Side-chain choices in a minibinder against a Streptomyces SUKH-3 domain protein

How does a helix grip a surface where acidic and basic side chains crowd around exposed aromatic rings? That is the problem posed by this site on a SUKH-3 domain containing protein from Streptomyces, which a 65-residue minibinder meets mainly through its third helix. Every structure and outcome here reflects a computed view of the interface, not a laboratory measurement.

Target sequence: MLTEAERREADELLASAGWYPGRDVSDRVPELVRFVVADLAAQECPVALSPAAEEFLKSYGFLDVEFPYDEGRTEHFNTCAKFCDDRAEEIRELSEGLQVPVFPVGWDSIEGGLAVIDPSGRFFYLHHTGFYYLGAELREAVIRLMNGRTEPAEEYYV

Starting binder: DPRDVTTEEIKAMDGEELEELLEEVEDILDNGEGYDEDDFYFLPYIRYKVKYELSKIKYPGSRRR

A model of the two together, with the target as the first chain:
Amino acid sequence: MLTEAERREADELLASAGWYPGRDVSDRVPELVRFVVADLAAQECPVALSPAAEEFLKSYGFLDVEFPYDEGRTEHFNTCAKFCDDRAEEIRELSEGLQVPVFPVGWDSIEGGLAVIDPSGRFFYLHHTGFYYLGAELREAVIRLMNGRTEPAEEYYV
Amino acid sequence: DPRDVTTEEIKAMDGEELEELLEEVEDILDNGEGYDEDDFYFLPYIRYKVKYELSKIKYPGSRRR
Repeated sequence: MLTEAERREADELLASAGWYPGRDVSDRVPELVRFVVADLAAQECPVALSPAAEEFLKSYGFLDVEFPYDEGRTEHFNTCAKFCDDRAEEIRELSEGLQVPVFPVGWDSIEGGLAVIDPSGRFFYLHHTGFYYLGAELREAVIRLMNGRTEPAEEYYV
Repeated sequence: DPRDVTTEEIKAMDGEELEELLEEVEDILDNGEGYDEDDFYFLPYIRYKVKYELSKIKYPGSRRR
């Protein structure tokens, strides 16, 4: 649902962060996943790496995506959610509402939101005020974070 | 040193302490010093944790519209 201008802007933000077609950080993914899975299992929130999350991390993982937020401010979306403390209960709650598992893939510097991906590649956002849908893929998620166009995750509950 | 801060310490800070820590972390990140991308993605994580705790202080119990 991105306009052509929005897609171009998202492409430029990702390129500025170091992404390019064919980027492959597969060698770094197993250690991150082991850490995330162990951390959440210790909090009684076992998760498993879905193919969608794995494919995402192999290409887009370990980026620092900078974007404008409010005039004069730059914020960050980091595609490495290695530490999820205090968020395990939220992950479990969202997964129960959606009736599918989710896997954490990033966080932001706006207000410390945690982004997760479901098995179909949809992005959801965990904020202390509630849960939100961020779109069907990363470019949409970045644009929605930048302009505050989120929707309640409850619209996607089963 | 922000590299030595623990999650428990961050959770115990008040808003002024959190703002001071955030400023220090952002200054280091802006200068490109002090973290090893391969072994530690630590300072961006500290920023994330500080921003989360600040959000809870600034908007306690808030609901989005």

Each mutant is built from, and compared with, the incumbent, the best design so far. Edited residues belong to the binder, and the partners they touch belong to the target.

1. Binder Tyr41 contacts target Leu63, Asn78 and Cys80, Pro44 grazes Asn78 and Trp107, and Lys51 bonds to Glu75 and the Ser109 backbone. Does p.Tyr41Asp/p.Pro44Phe/p.Lys51Ala raise predicted binding? It does, and this mutant becomes the incumbent. Asp41 forms a salt bridge with Lys82, Phe44 lies against Asp64 and Asn78, and Ala51 retains packing with Ser109 and Glu111. Together, the new contacts probably outweigh the lost bonds.

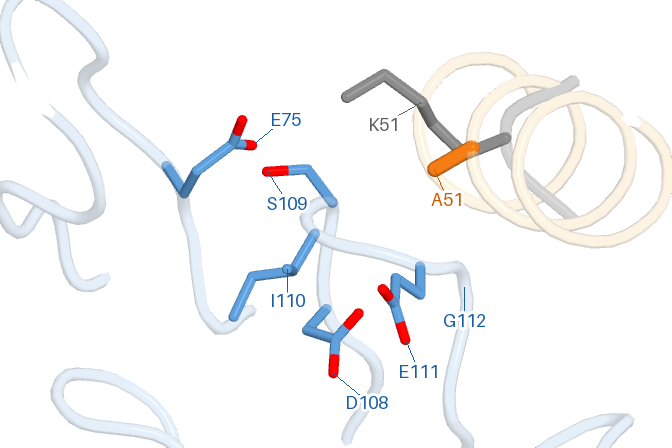
Binder p.Lys51Ala near target Glu75, Ser109 and Glu111, with the old side chain gray, the new one orange and target residues blue. Dashes in these pictures mark polar contacts in a single prediction; some don't hold up in repeat predictions, and the text doesn't count them.

2. Binder Glu37 brushes target Arg28, and Tyr59 rests on Glu111. Would p.Glu37Trp/p.Tyr59Asn strengthen the grip? No, the modelled grip weakens. Trp37 meets Arg28 and Phe62, and the Asn59 backbone hydrogen-bonds to His128. These contacts do not readily explain the loss.

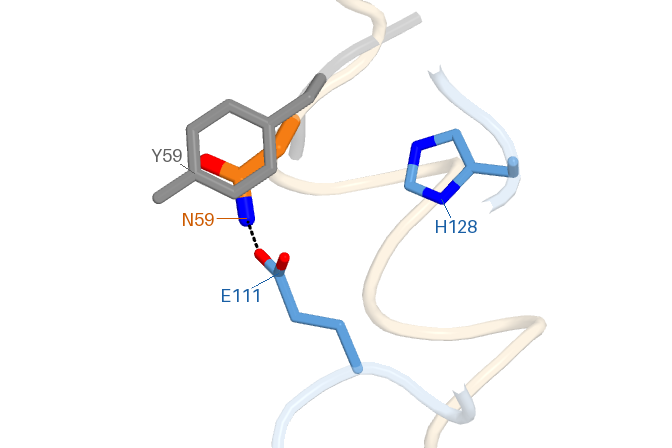
Binder p.Tyr59Asn beside target Glu111 and His128.

3. Binder Tyr45 lies against target Phe83 and Trp107, while Arg47 pairs with Asp64 and hydrogen-bonds to His76. Asp14 has no lasting partner. Should p.Asp14Ser/p.Tyr45Asp/p.Arg47Phe be considered a gain-of-binding variant? No, it is predicted to lose binding. Ser14 stays free, Asp45 keeps only Phe83, and Phe47 touches only Ser109. Reduced aromatic packing and missing polar bonds may both contribute.

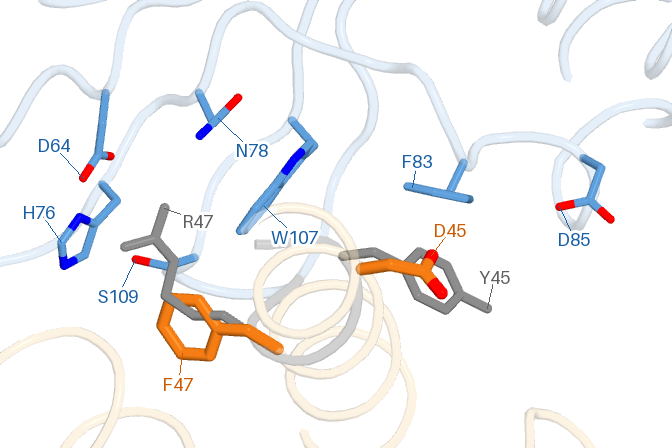
Binder p.Tyr45Asp/p.Arg47Phe among target His76, Phe83, Trp107 and Ser109.

4. Binder Glu26 makes no stable contact, and Tyr52 leans on target Arg87, Gly112 and His128. Could p.Glu26Lys/p.Tyr52Glu cost the binder some grip? No, the predicted grip tightens, and both edits carry forward. Lys26 skims Thr74 and Glu75, while Glu52 forms a salt bridge with Arg87. A carboxylate probably suits that positive side chain better than a ring does.

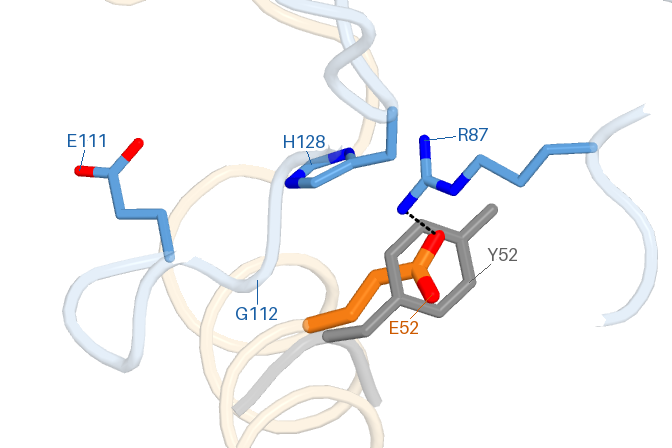
Binder p.Tyr52Glu near target Arg87, Gly112 and His128.

5. Binder Tyr48 covers target Trp107, Gly112 and Gly113 and hydrogen-bonds to Arg87, the partner of Glu52. Does p.Tyr48Lys/p.Glu52Tyr raise binding? It doesn't; predicted binding falls sharply. Lys48 bonds to the Phe83 backbone but brings positive charge near Arg87, and Tyr52 offers only packing. Losing both polar links to Arg87 is a plausible cause.

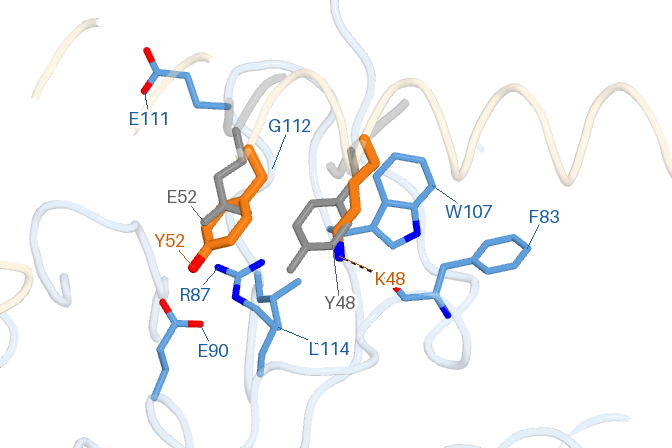
Binder p.Tyr48Lys/p.Glu52Tyr with target Phe83, Arg87 and Trp107.

6. Binder Asp41 pairs with target Lys82, and Tyr48 spans Trp107 and Arg87. Would p.Asp41Leu/p.Tyr48Glu strengthen the hold? No, the computed hold weakens. Leu41 trades the salt bridge for contact with Phe62 and Cys80. Glu48 still touches Trp107 but loses Arg87 and approaches Asp64, so repulsion may compound the missing bonds.

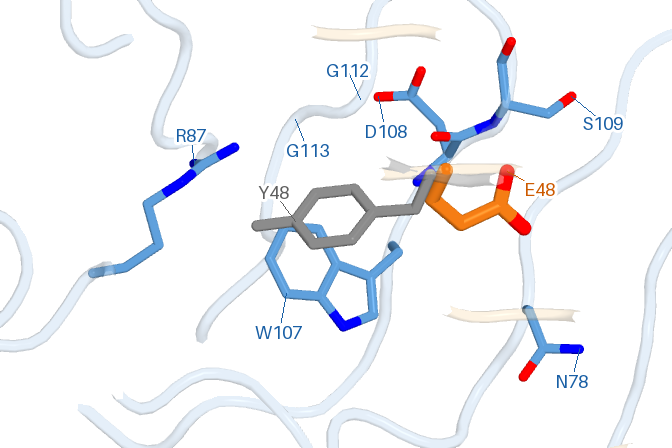
Binder p.Tyr48Glu near target Arg87, Trp107 and Asp108.

7. Binder Glu52 pairs with target Arg87, while Arg65 scarcely reaches His127, Gly148 and Thr150. Should p.Glu52Ser/p.Arg65Trp count as a gain-of-binding variant? No, predicted binding is about the same, and the incumbent stays. Ser52 hydrogen-bonds to Arg87, and Trp65 settles on a patch including Tyr125, His127 and Tyr132. Serine may be an adequate partner for Arg87, or the new packing may offset a loss.

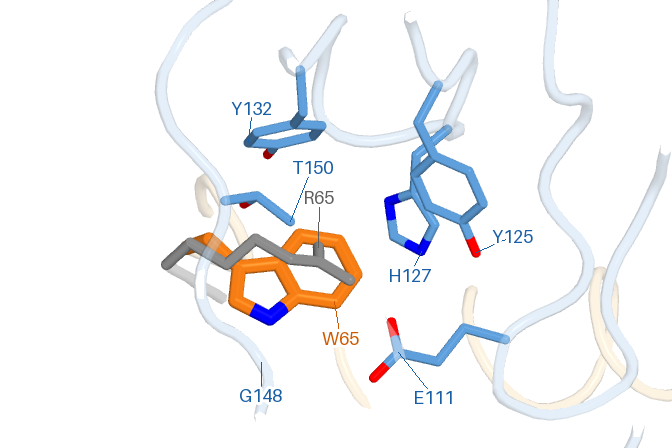
Binder p.Arg65Trp beside target Tyr125, His127 and Tyr132.

8. Binder Glu52 holds its salt bridge to target Arg87, and Ser62 brushes Thr129. Could p.Glu52Tyr/p.Ser62Arg cost some grip? Yes, the modelled grip loosens greatly. Tyr52 rests against Arg87 without bonding to it, and Arg62 only grazes His128 and Thr129. With so little contact at position 62, the tyrosine is the likelier cause.

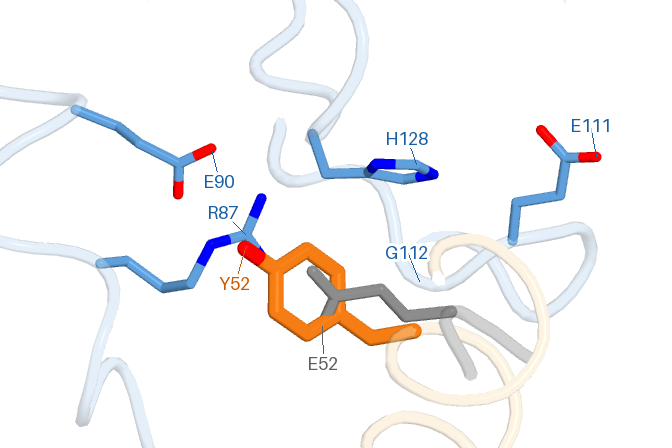
Binder p.Glu52Tyr with target Arg87, Gly112 and His128.

9. Binder Phe44 sits against target Asp64 and Asn78, and Arg63 skims Thr129 and Tyr132. Does p.Phe44Val/p.Arg63Met raise binding? It doesn't; it lowers it in the prediction. Val44 keeps only Asn78, while Met63 nestles among Tyr125, His127, Tyr132 and Thr150. Extra packing by the tail apparently cannot make up for a smaller side chain on the helix.

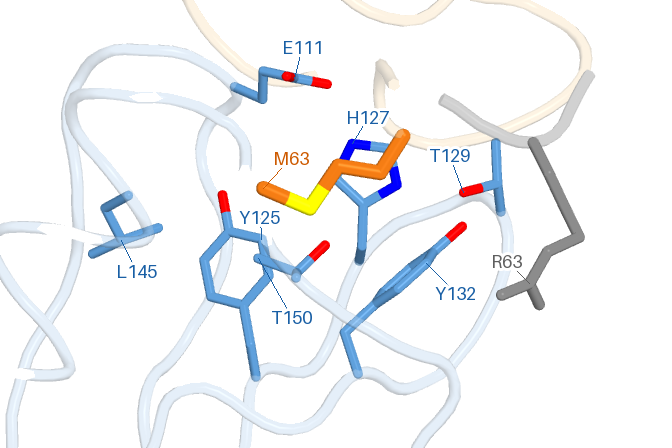
Binder p.Arg63Met near target Tyr125, His127 and Tyr132, with the old binder overlaid on the new pose.

10. Binder Tyr45 touches target Phe83, Asp85 and Trp107, and Arg47 bonds to Asp64 and His76. Would p.Tyr45Ile/p.Arg47Asn strengthen the grip? No, the predicted grip is much weaker. Ile45 retains both aromatic partners, but Asn47 hardly reaches Ser109, and binder Tyr48 loses its bond to Arg87. Asparagine may be too short to engage His76.

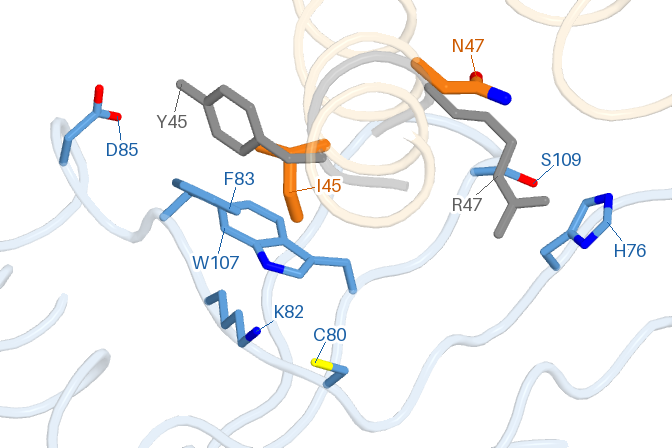
Binder p.Tyr45Ile/p.Arg47Asn among target His76, Phe83, Trp107 and Ser109.

11. Again binder Tyr45 lies on target Phe83, Asp85 and Trp107, with Arg47 holding Asp64 and His76. Should p.Tyr45Phe/p.Arg47Lys be considered a gain-of-binding variant? No, a large loss is predicted. Phe45 preserves the packing, but Lys47 merely brushes His76 and Ser109, and binder Tyr48 lets go of Arg87. Positive charge alone seems insufficient at position 47, though the missing hydroxyl at 45 may also matter.

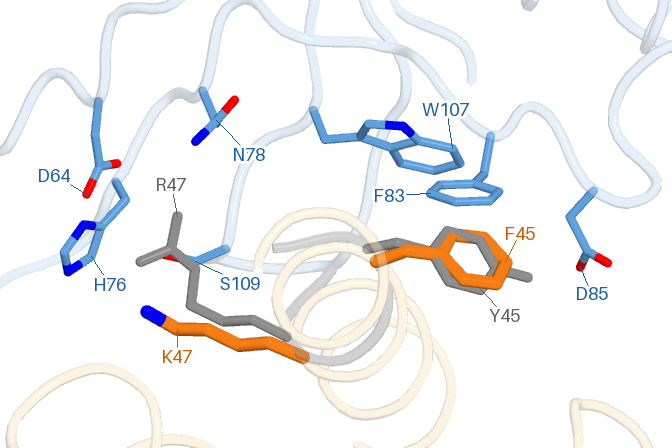
Binder p.Tyr45Phe/p.Arg47Lys with target Asp64, His76, Phe83 and Asp85.

12. Binder Tyr48 and Glu52 both bond to target Arg87, and Ser62 lightly touches Thr129. Could p.Tyr48Lys/p.Glu52Tyr/p.Ser62Ala cost some grip? Yes, the computed grip loosens severely. Lys48 bonds to the Phe83 backbone, Tyr52 bonds to Glu90, and Ala62 rests on Thr129. As in mutant 5, the new contacts seem a poor substitute for the bonds to Arg87.

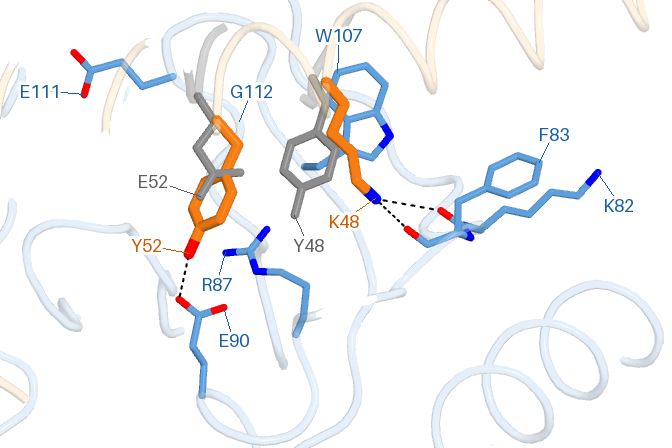
Binder p.Tyr48Lys/p.Glu52Tyr near target Phe83, Arg87 and Glu90.

13. Binder Arg47 engages target Asp64, His76 and Ser109, while Ser62 grazes Thr129. Does p.Arg47Glu/p.Ser62Ala raise predicted binding? It does, and this mutant becomes the incumbent. Glu47 keeps the His76 hydrogen bond and Ser109 packing despite nearby Glu75, and Ala62 makes little contact. Binder Phe44 gains His76 and Phe83, and Tyr45 now hydrogen-bonds to Asp85. Bonding to His76 appears to matter more than the sign of the charge.

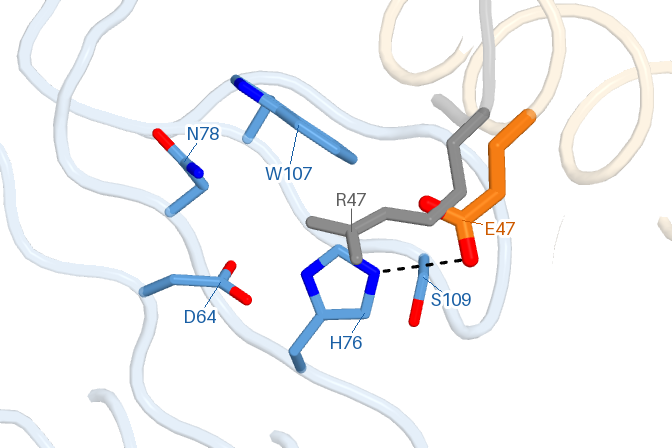
Binder p.Arg47Glu beside target Asp64, His76 and Ser109.

14. Binder Asp41 pairs with target Lys82, and Phe44 sits among His76, Phe83 and Trp107. Would p.Asp41Pro/p.Phe44Tyr strengthen the hold? No, the modelled hold is far weaker. Pro41 only skims Phe83, while Tyr44 hydrogen-bonds to Asp64 and leaves Phe83. The lost salt bridge, a shifted ring or proline's backbone constraints could each contribute.

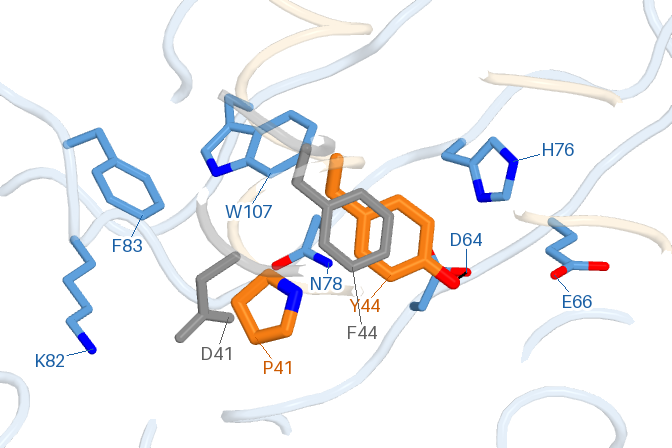
Binder p.Asp41Pro/p.Phe44Tyr among target Asp64, Lys82 and Phe83.

15. Binder Tyr45 hydrogen-bonds to target Asp85, Ala51 touches Ser109 and Glu111, and Ser55 bonds to His127 and His128. Should p.Tyr45Phe/p.Ala51Ile/p.Ser55Asp count as a gain-of-binding variant? No, predicted binding drops steeply. Phe45 loses Asp85, Ile51 extends to Gly112, and Asp55 keeps both histidines but puts negative charge beside Glu111. The missing hydroxyl, crowding and repulsion are all possible causes.

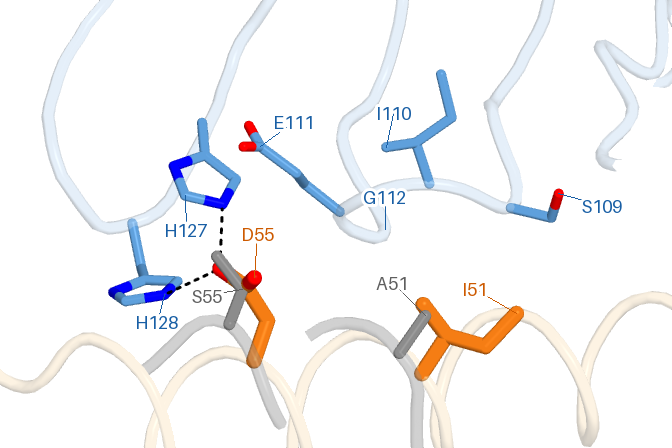
Binder p.Ala51Ile/p.Ser55Asp near target Ser109, Glu111, His127 and His128.

16. Binder Glu47 hydrogen-bonds to target His76, and Ser55 to His127 and His128. Could p.Glu47Asp/p.Ser55Gln cost some grip? Yes, the predicted grip becomes far looser. Asp47 just brushes Ser109, and Gln55 keeps only its packing with Glu111. Aspartate is probably too short, and glutamine too long, to preserve the histidine bonds.

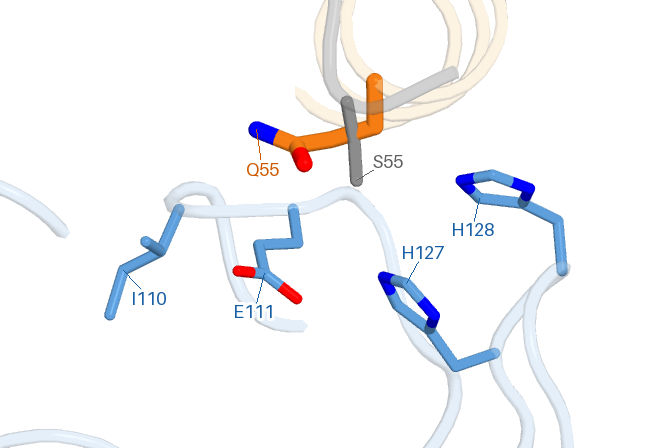
Binder p.Ser55Gln with target Glu111, His127 and His128.

The best design overall is mutant 13, which carries p.Glu26Lys/p.Tyr41Asp/p.Pro44Phe/p.Arg47Glu/p.Lys51Ala/p.Tyr52Glu/p.Ser62Ala. Its interface is modelled with confidence, and it is predicted to bind far better than the starting design.

Final binder: DPRDVTTEEIKAMDGEELEELLEEVKDILDNGEGYDEDDFDFLFYIEYKVAEELSKIKYPGARRR

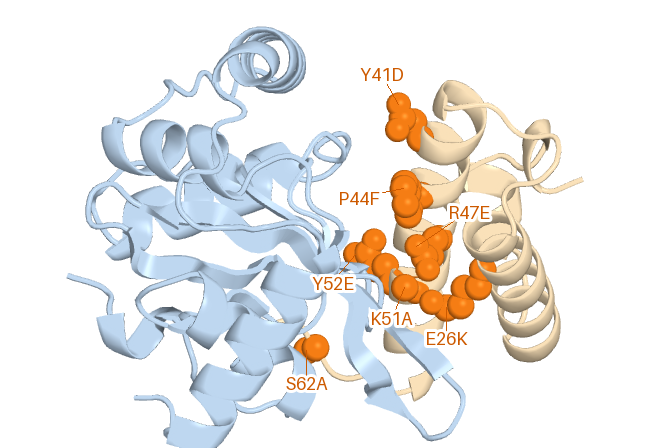
The whole final complex, with the target pale blue, the binder pale orange and side chains that differ from the start as orange spheres.

The predictions favor a third helix with an aromatic center and well-placed polar groups around it, although edits always come in combination here, so each preference is an inference. Binder Phe44, Tyr45 and Tyr48 together cover target Phe83 and Trp107, with the tyrosines bonding to Asp85 and Arg87. Position 41 suits an acid facing target Lys82. Position 47 needs to bond to target His76, as glutamate and arginine do, and position 52 needs a polar partner for target Arg87, such as glutamate or perhaps serine. Small side chains suit the rest: Ala51 against target Ser109 and Glu111, and Ser55 beside His127 and His128.

The predictions disfavor combinations that shrink the central rings, put a charge at 48, return tyrosine to 52, shorten 47 to aspartate or asparagine, or enlarge 55. Added packing from the tail brings no net predicted gain in these mutants, and even conservative swaps are best avoided where they break a hydrogen bond.